# Antibody Fv variants against a bacterial DUF2442 domain-containing protein

This site on a bacterial DUF2442 domain-containing protein mixes acidic side chains, hydrophobic patches and exposed loop backbone. An antibody has to cover the nonpolar surface while providing partners for the polar groups it shields from water. All structures and outcomes here are computed, and none rests on a binding measurement.

Target: MFLHITAARYIDNYKVEVQFNNGRKGIADLAEVIKGPIFETLTDKNYFLLLKIDPDLETITWPNGIDIAPEYVYFQAFKNDPQLQDQFKTWGYVF

Starting Fv: VH: QVQLVQSGAEVKKPGASVKVSCKASGYTITGSAMHWVRQAPGQGLEWMGYIRPARGKAKYNEKFRGKATMTSDTSASTAYMELSSLRSDDTAVYYCARSTYGHLALDYWGQGTTVTVSS VL: DIVMTQSPSTLSASVGDRVTITCKASQDVSKLLAWYQQKPGKAPKLLISDANKLESGVPSRFSGSGSGTEFTLTISSLQPDDFATYFCQQYAFLPHTFGQGTKLEIK

Computed backbone of the complex, before any changes:
């Protein structure tokens, strides 16, 4: 079953409180990826805060149609969880 | 480098369907989005939607929801757009065009596929 | 839907001229605007993204400016290769929308 985001709430800066279809809830700091080249258009915080859950894409989206992978958000929310490190290696987010 | 090559021109009767292909080379399609844009004869450009091949999810301009179906085959590096229940006002050139995952300007375009619908 | 209105619809000019094409958005699109060039029978080509960022391989005589609702494309000294139709596009809100185009013709 693919991971997807069921709820999201803007906190501040580039942080989002998120809930996943596996029942977990956490805070993801997206600053690293937002400041990177992939998501350059989202660096305006007044635009970033307009995020919503798209029912078709089942993840965080912005008004222009940009979305972010639920697996990446999950990694950022739980990156220090020792029980998830093998999963994050499988996803390619850790070495 | 990056190249998008579309399938050839199609002539169809009203009520038929057509499936246009867009084969990508010079990059990995799962790291980007493939958009479809139409241009009716002598007219401007109209954005139809995009597909993200990594998850196989498409987002449509609501004007084309139900008319257009966007799919992809990552093993063939190809995106598809199918138009159903064709009418004469579907006559247009249909372009595929690429954006990166997080920046939605259309940096590479296919050559276009002319679809003509005539009775 | 955000309406993008270009002016002029047609522009006649000579090689060496400086030309300006304007694009107005019906609401604030920030800097999320692109300019495309299209020659007859060809696909559009991206010239400028994010209102003023020149794409790789595009001559420096092209420039863009603006933010919010008003944007301009400027060609500082026209070359023969520049006679084409130009489109603006906003990508700040779905559906993404194009202007109706500006045809730049040889005088």
């Amino acid at each position: 079953m693919f991971l997807h985001i069921t709820a999201a709430r803007y906190i501040d800066n580039y942080k989002v409180e998120v809930q996943f279809n596996n029942g977990r809830k956490g805070i993801a700091d997206l600053a690293e990826v937002i400041k990177g080249p992939i998501f350059e258009t989202l660096t305006d915080k007044n635009y970033f805060l307009l995020l919503k859950i798209d029912p078709d894409l089942e993840t965080i989206t912005w008004p222009n149609g940009i979305d972010i992978a639920p697996e990446y958000v999950y990694f950022q929310a739980f990156k220090n969880d020792p029980q998830l490190q093998d999963q994050f290696k499988t996803w390619g987010y850790v070495f | 480098q990056v190249q998008l090559v579309q399938s050839g021109a199609e002539v169809k009767k009203p009520g038929a369907s057509v499936k246009v292909s867009c084969k990508a080379s010079g990059y990995t399609i799962t790291g980007s989005a493939m958009h479809w844009v139409r241009q009716a004869p002598g007219q401007g450009l109209e954005w139809m939607g995009y597909i993200r091949p990594a998850r196989g999810k498409a987002k449509y301009n609501e004007k084309f929801r139900g008319k257009a179906t966007m799919t992809s085959d990552t093993s063939a590096s190809t995106a598809y757009m199918e138009l159903s229940s064709l009418r004469s006002d579907d006559t247009a050139v249909y372009y595929c065009a690429r954006s990166t995952y997080g920046h939605l300007a259309l940096d590479y375009w296919g050559q276009g596929t002319t679809v003509t619908v005539s009775s | 839907d955000i309406v993008m209105t270009q002016s002029p619809s047609t522009l006649s000019a000579s090689v060496g001229d400086r030309v300006t094409i304007t694009c107005k958005a019906s609401q604030d699109v920030s800097k999320l605007l692109a300019w495309y060039q299209q020659k007859p029978g060809k696909a559009p080509k991206l010239l400028i993204s994010d209102a003023n960022k020149l794409e790789s391989g595009v001559p420096s005589r092209f420039s863009g400016s603006g933010s919010g609702t008003e944007f301009t494309l400027t060609i500082s000294s026209l070359q023969p290769d520049d006679f084409a139709t130009y489109f603006c596009q906003q990508y700040a809100f779905l559906p993404h929308t194009f202007g109706q185009g500006t045809k730049l013709e040889i005088k």

Numbering runs sequentially along each chain and follows no antibody scheme. Antibody residues are marked heavy-chain or light-chain, and unmarked residues belong to the target. Each variant is compared with its parent, the best design so far, and its substitutions are kept only where stated.

1. Heavy-chain R55Y replaces a CDR-H2 arginine that pairs with Glu71, rests on Pro70 and hydrogen-bonds to the Leu3 backbone. Predicted binding is essentially unchanged. The tyrosine lies against Asp67, Ala69 and Pro70, hydrogen-bonding to Asp67 and the Ala69 backbone. These gains may simply offset the losses, which include the bond from heavy-chain Tyr101 to Asp67.

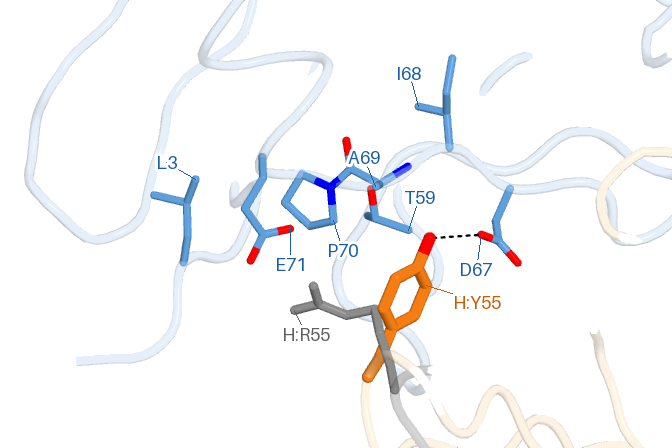
Heavy-chain R55Y, with the old side chain gray, the new one orange and target residues, including Asp67, Pro70 and Glu71, blue. The close-ups each come from a single predicted structure, whose polar contacts are dashed; the text counts only contacts that most of the models share.

2. Heavy-chain R55Y/Y101A/G102A adds two CDR-H3 changes to the same substitution. Heavy-chain Tyr101 contacts Ile38, Phe39 and Asp67, while the glycine backbone hydrogen-bonds to Ile38 and Thr41. The combination is predicted to diminish binding, and no reliable pose emerges. Since heavy-chain R55Y alone is neutral, one or both alanines are probably responsible.

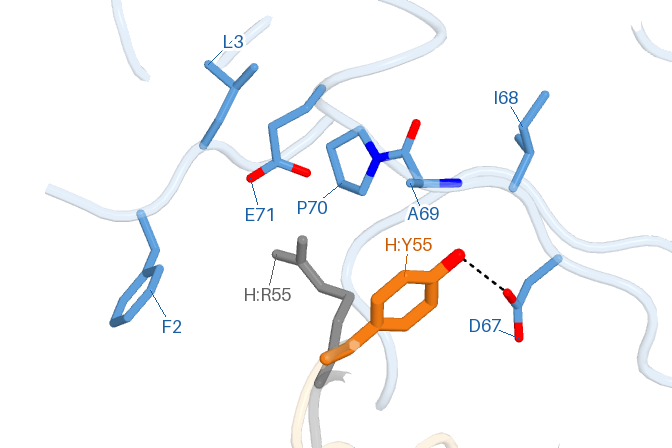
Heavy-chain R55Y near Leu3, Asp67 and Glu71.

3. Light-chain S30Y changes a CDR-L1 serine that only grazes Asp44. It is expected to enhance affinity and is carried forward. The tyrosine lies against Asn46, Tyr47 and Leu50, probably burying a helical surface beyond the reach of serine. Elsewhere, heavy-chain Arg55 gains a salt bridge to Asp67, while those to Asp56 are lost.

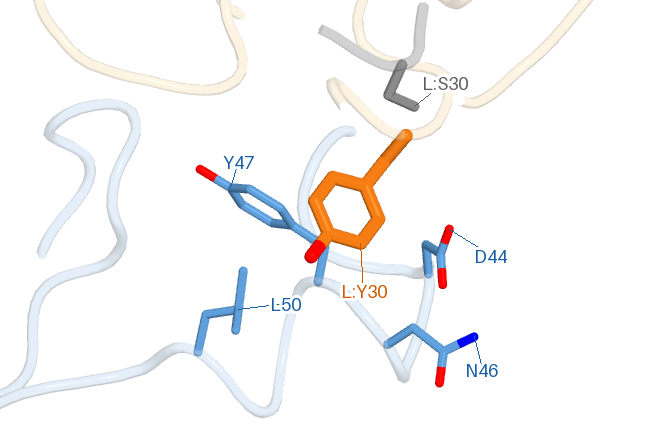
Light-chain S30Y with Asp44, Asn46, Tyr47 and Leu50.

4. Heavy-chain G102L/H103T is combined with light-chain H96S. The glycine bonds to Ile38 and Thr41, heavy-chain His103 touches Glu40 and Thr41, and light-chain His96 hydrogen-bonds to the Asn64 backbone. Predicted binding is weaker. The modelled complex is too uncertain to show which substitution is responsible.

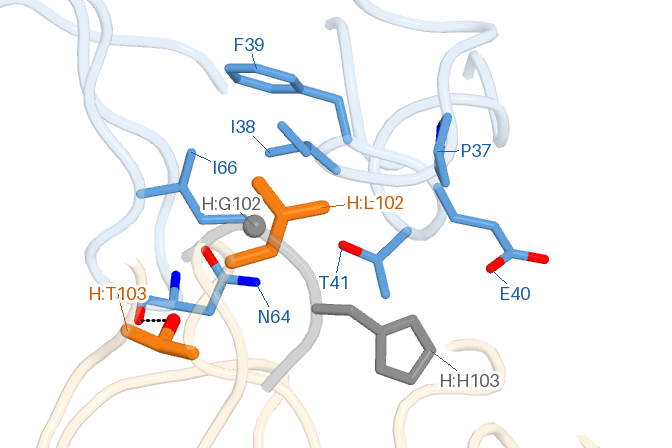
Heavy-chain G102L/H103T beside Ile38, Glu40 and Thr41.

5. Light-chain A92N alters a CDR-L3 alanine whose backbone hydrogen-bonds to Tyr47 and Asn64. The change is computed to be unfavorable. The new contacts cannot be assigned, but a larger side chain may disturb the close approach those bonds require.

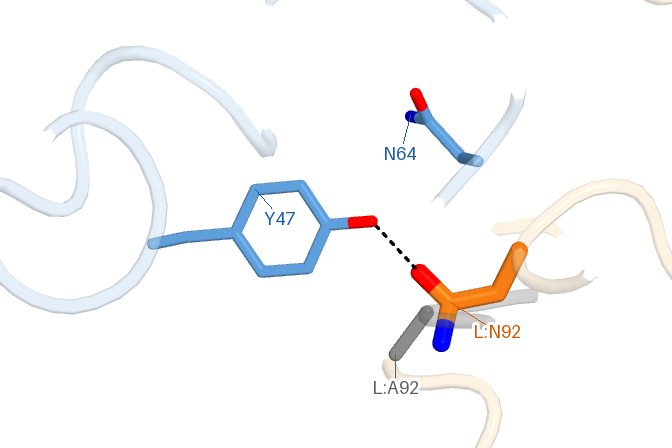
Light-chain A92N with Tyr47 and Asn64.

6. Light-chain L32V/D50H/A92V replaces a leucine lying on Thr41 and Tyr47, a CDR-L2 aspartate that brushes Thr41, and the alanine bonded to Tyr47 and Asn64. Predicted binding is greatly reduced, and the model gives no dependable arrangement. Lost leucine packing and crowding at the alanine site are both plausible, though neither is isolated.

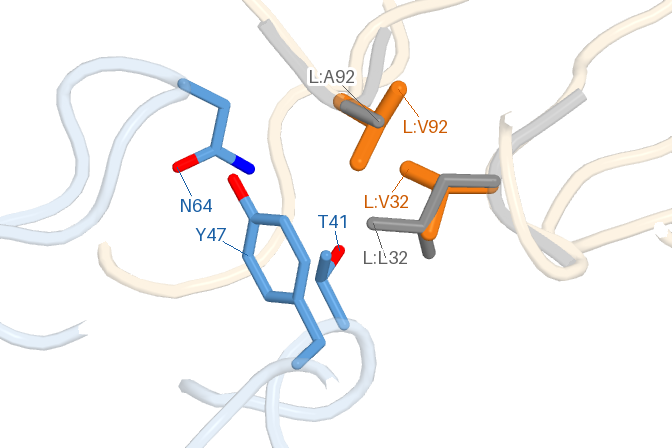
Light-chain L32V/A92V near Thr41, Tyr47 and Asn64.

7. Heavy-chain H103D accompanies light-chain L94S/H96N. The heavy-chain histidine touches Glu40 and Thr41, and the light-chain pair holds the loop from Pro63 to Gly65. This set is expected to reduce affinity sharply. No trustworthy pose results, but a carboxylate near Glu40 could be repelled, and serine offers less packing surface than leucine.

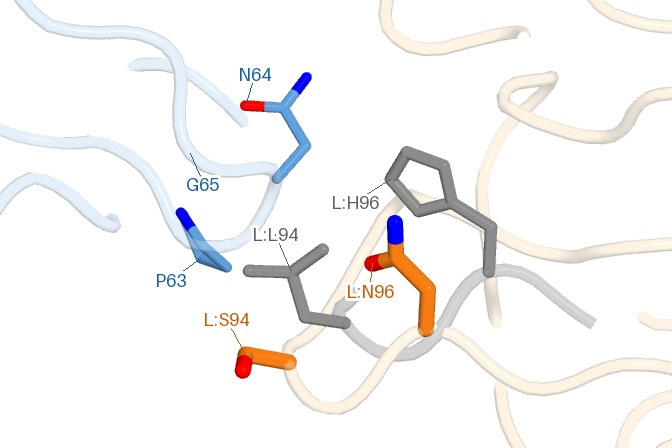
Light-chain L94S/H96N with Pro63, Asn64 and Gly65.

8. Light-chain H96F exchanges the CDR-L3 histidine that hydrogen-bonds to the Asn64 backbone. Predicted binding is stronger, and this variant becomes the parent. Phenylalanine packs against Asn64, while light-chain Leu94 loses contact with Gly65. A ring that is cheaper to strip of water may more than repay the missing hydrogen bond.

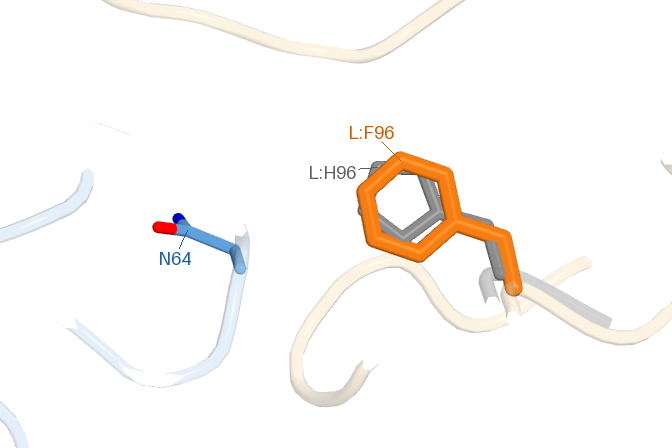
Light-chain H96F beside Asn64.

9. Heavy-chain G102W puts an indole on the CDR-H3 glycine, whose backbone bonds to Thr41 in this parent. The substitution is predicted to diminish binding. Tryptophan keeps that bond and reaches Ile38, Phe39, Leu42 and Ile66, but heavy-chain Tyr101 loses Phe39 and heavy-chain His103 loses Thr41. The bulk seems to come at the expense of the loop's fit.

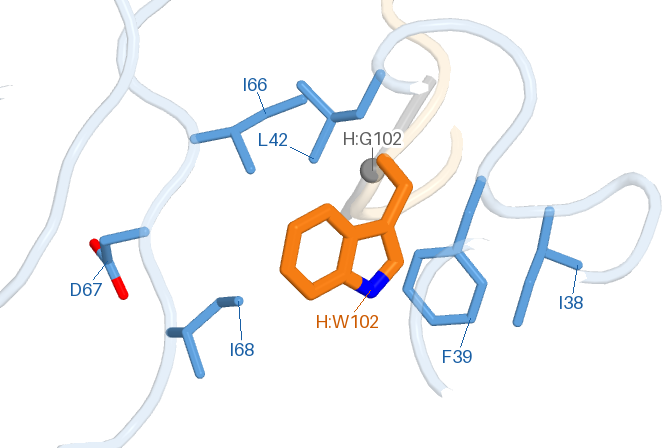
Heavy-chain G102W with Ile38, Phe39, Leu42 and Ile66.

10. Light-chain A92L enlarges the alanine whose backbone engages Tyr47 and Asn64. Predicted binding is much weaker, and the complex cannot be placed with confidence. With both asparagine and leucine disfavored, size is a likelier cause than polarity.

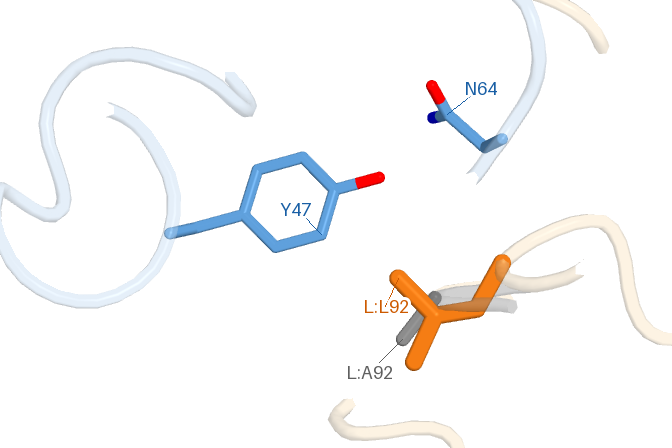
Light-chain A92L near Tyr47 and Asn64.

11. Heavy-chain K57Y/H103N comes with light-chain K53R. Heavy-chain Lys57 skims Asp56 and Leu57, the histidine rests on Thr41, and light-chain Lys53 forms a salt bridge with Glu40. Together they are predicted to boost binding, and all three are kept. The tyrosine contacts Leu57 and hydrogen-bonds to Asp67, while the asparagine and arginine retain their predecessors' partners. Heavy-chain Gly102 gains a backbone bond to Thr41, and heavy-chain Tyr101 loses its bond to Asp67. This variant alone cannot apportion the credit.

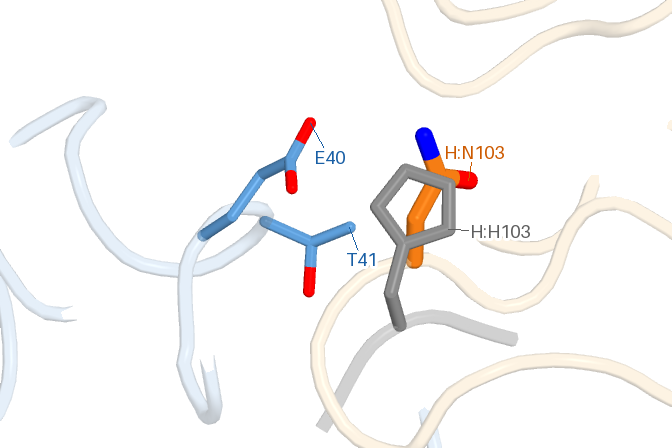
Heavy-chain H103N with Glu40 and Thr41.

12. Light-chain R53K returns the CDR-L2 arginine paired with Glu40 to lysine. Predicted binding is about the same, so the parent keeps arginine. Lysine makes the same salt bridge, suggesting that either cation serves.

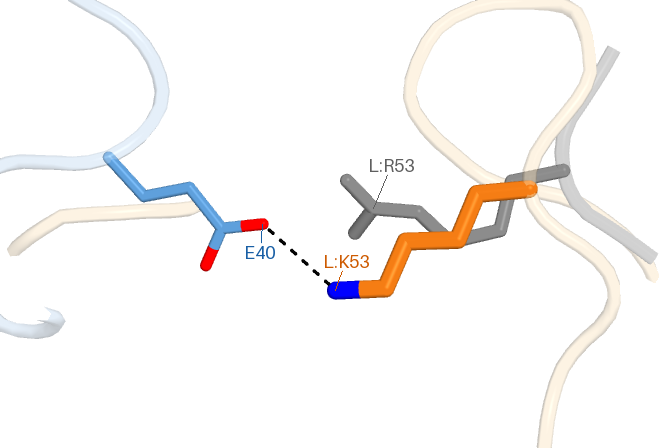
Light-chain R53K beside Glu40.

13. Light-chain A92H introduces an imidazole at the alanine bonded to Tyr47 and Asn64. It is computed to be strongly unfavorable. Although the pose is unresolved, the result again fits a position with little room for a side chain.

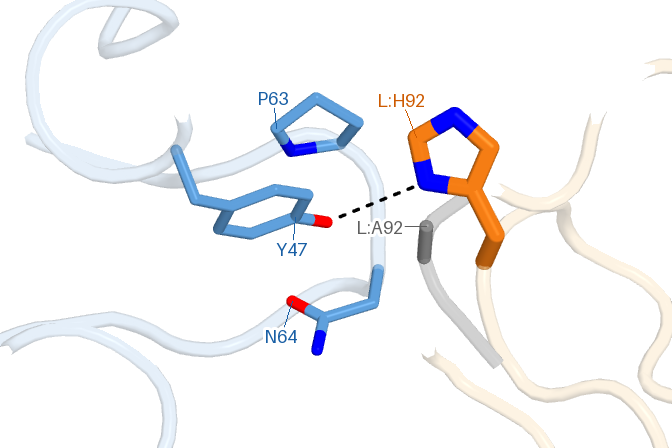
Light-chain A92H with Tyr47, Pro63 and Asn64.

14. Heavy-chain R52V/L104F is joined by light-chain L32F. The arginine pairs with Asp67, heavy-chain Leu104 touches Asn64 and Ile66, and light-chain Leu32 touches Thr41 and Tyr47. Expected affinity hardly moves. Both phenylalanines keep the leucines' partners, whereas valine makes no lasting contact. Heavy-chain Tyr101 gains contacts with Ile66 and Asp67, perhaps balancing the lost salt bridge and lost hydrogen bonds to Gly65 and Thr41.

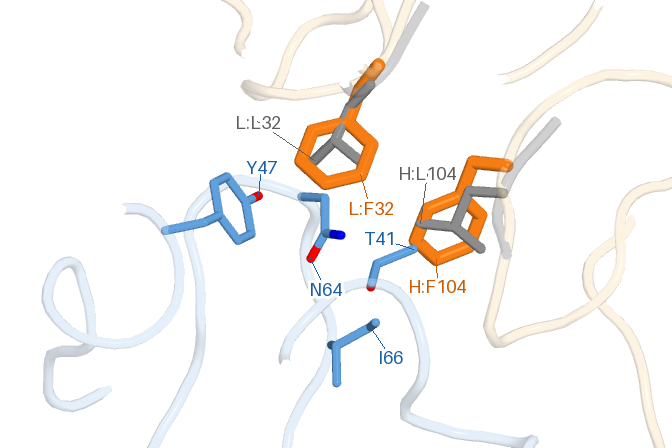
Heavy-chain L104F and light-chain L32F with Thr41, Tyr47, Asn64 and Ile66.

15. Heavy-chain R55I removes an arginine that now forms a salt bridge with Asp67. Predicted binding is reduced. Isoleucine only brushes Leu57, and other heavy-chain hydrogen bonds to Asn64, Asp67 and Thr41 disappear. Given that tyrosine is tolerated in an earlier parent, this position may need a polar partner for Asp67 more than a charge.

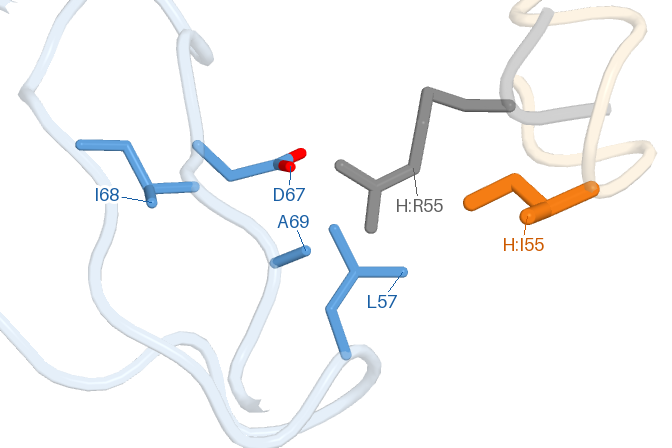
Heavy-chain R55I near Leu57 and Asp67.

16. Heavy-chain G102N adds an amide side chain to the glycine whose backbone bonds to Ile38 and Thr41. It is expected to reduce affinity greatly. Asparagine retains backbone bonds to both and adds contacts with Pro37 and Ile38, while heavy-chain Asn103 leaves Thr41. These contacts do not explain so large a loss, but the loop may need a conformation that favors glycine.

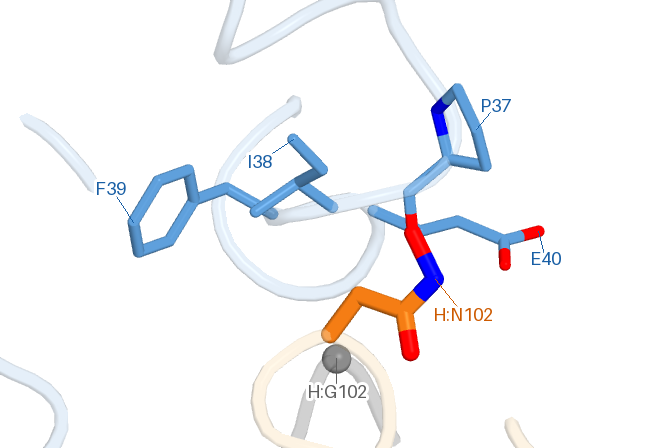
Heavy-chain G102N with Pro37, Ile38 and Phe39.

17. Heavy-chain Y57A truncates the CDR-H2 tyrosine that touches Leu57 and hydrogen-bonds to Asp67. Predicted binding is roughly unchanged, and the parent stands. Alanine makes no stable contact, so the ring appears dispensable. Together with variant 12, this points to heavy-chain H103N as the likely source of the gain in variant 11, although it is never tested alone.

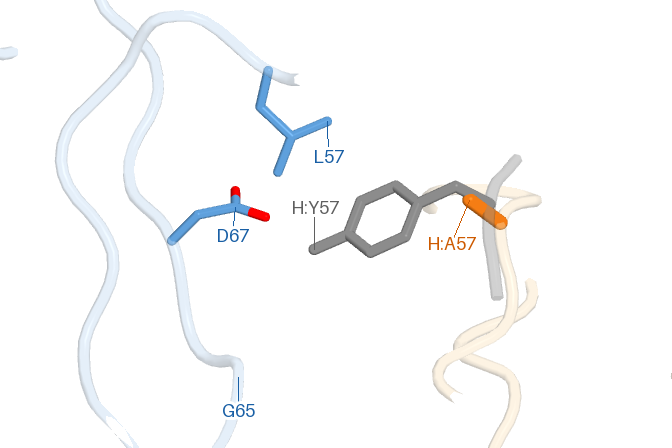
Heavy-chain Y57A with Leu57, Gly65 and Asp67.

18. Heavy-chain G102Y is paired with light-chain Y91L/F96L. The glycine bonds to Ile38 and Thr41, light-chain Tyr91 lightly touches Thr41 and Asn64, and light-chain Phe96 lies against Asn64. Predicted binding is far weaker. The new tyrosine meets Ile38, Phe39 and Ile66, but the backbone-to-backbone bonds there are gone. Light-chain Leu91 bonds to Asn64 through its backbone, while light-chain Leu96 scarcely reaches that residue. Losing the glycine and losing the phenylalanine ring may both contribute.

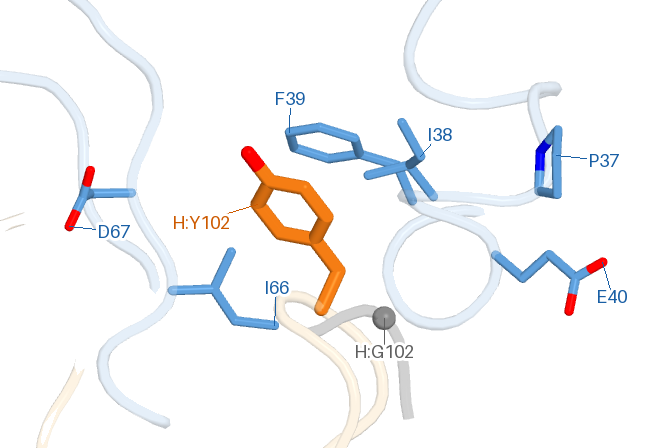
Heavy-chain G102Y near Ile38, Phe39 and Ile66.

The best design overall is variant 11, carrying heavy-chain K57Y/H103N and light-chain S30Y/K53R/H96F. Its predicted binding is far stronger than that of the starting Fv, and its interface is modelled with moderate confidence.

Final Fv: VH: QVQLVQSGAEVKKPGASVKVSCKASGYTITGSAMHWVRQAPGQGLEWMGYIRPARGYAKYNEKFRGKATMTSDTSASTAYMELSSLRSDDTAVYYCARSTYGNLALDYWGQGTTVTVSS VL: DIVMTQSPSTLSASVGDRVTITCKASQDVYKLLAWYQQKPGKAPKLLISDANRLESGVPSRFSGSGSGTEFTLTISSLQPDDFATYFCQQYAFLPFTFGQGTKLEIK

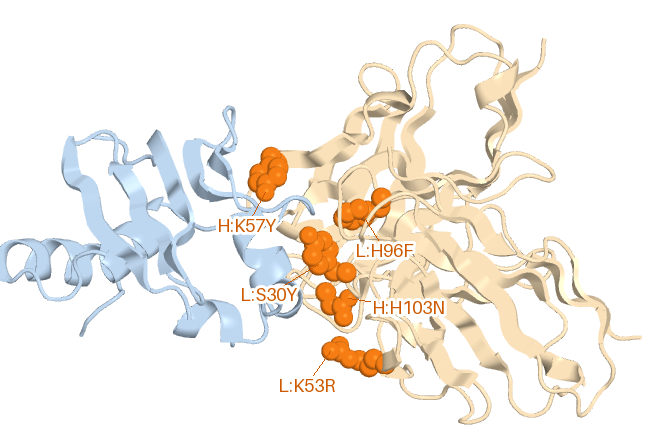
The final complex, with the target pale blue, the Fv pale orange and side chains that differ from the start as orange spheres.

Against this target, the predictions favor close backbone pairing flanked by aromatic packing. Heavy-chain Gly102 bonds to Ile38 and Thr41, while light-chain Ala92 and Leu94 hold the backbone of Asn64 and Pro63. Around them, the preferred side chains are light-chain Tyr30 on the helix bearing Tyr47, light-chain Phe96 against Asn64 and, less certainly, heavy-chain Asn103 on Thr41.

The acidic residues allow more choice in the models. Arginine or tyrosine serves at heavy-chain position 55 facing Asp67, and either cation serves at light-chain position 53 facing Glu40. The predictions argue against an aliphatic residue such as isoleucine at heavy-chain position 55, against enlarging light-chain Ala92, and against replacing heavy-chain Gly102, even when the new side chain adds contacts.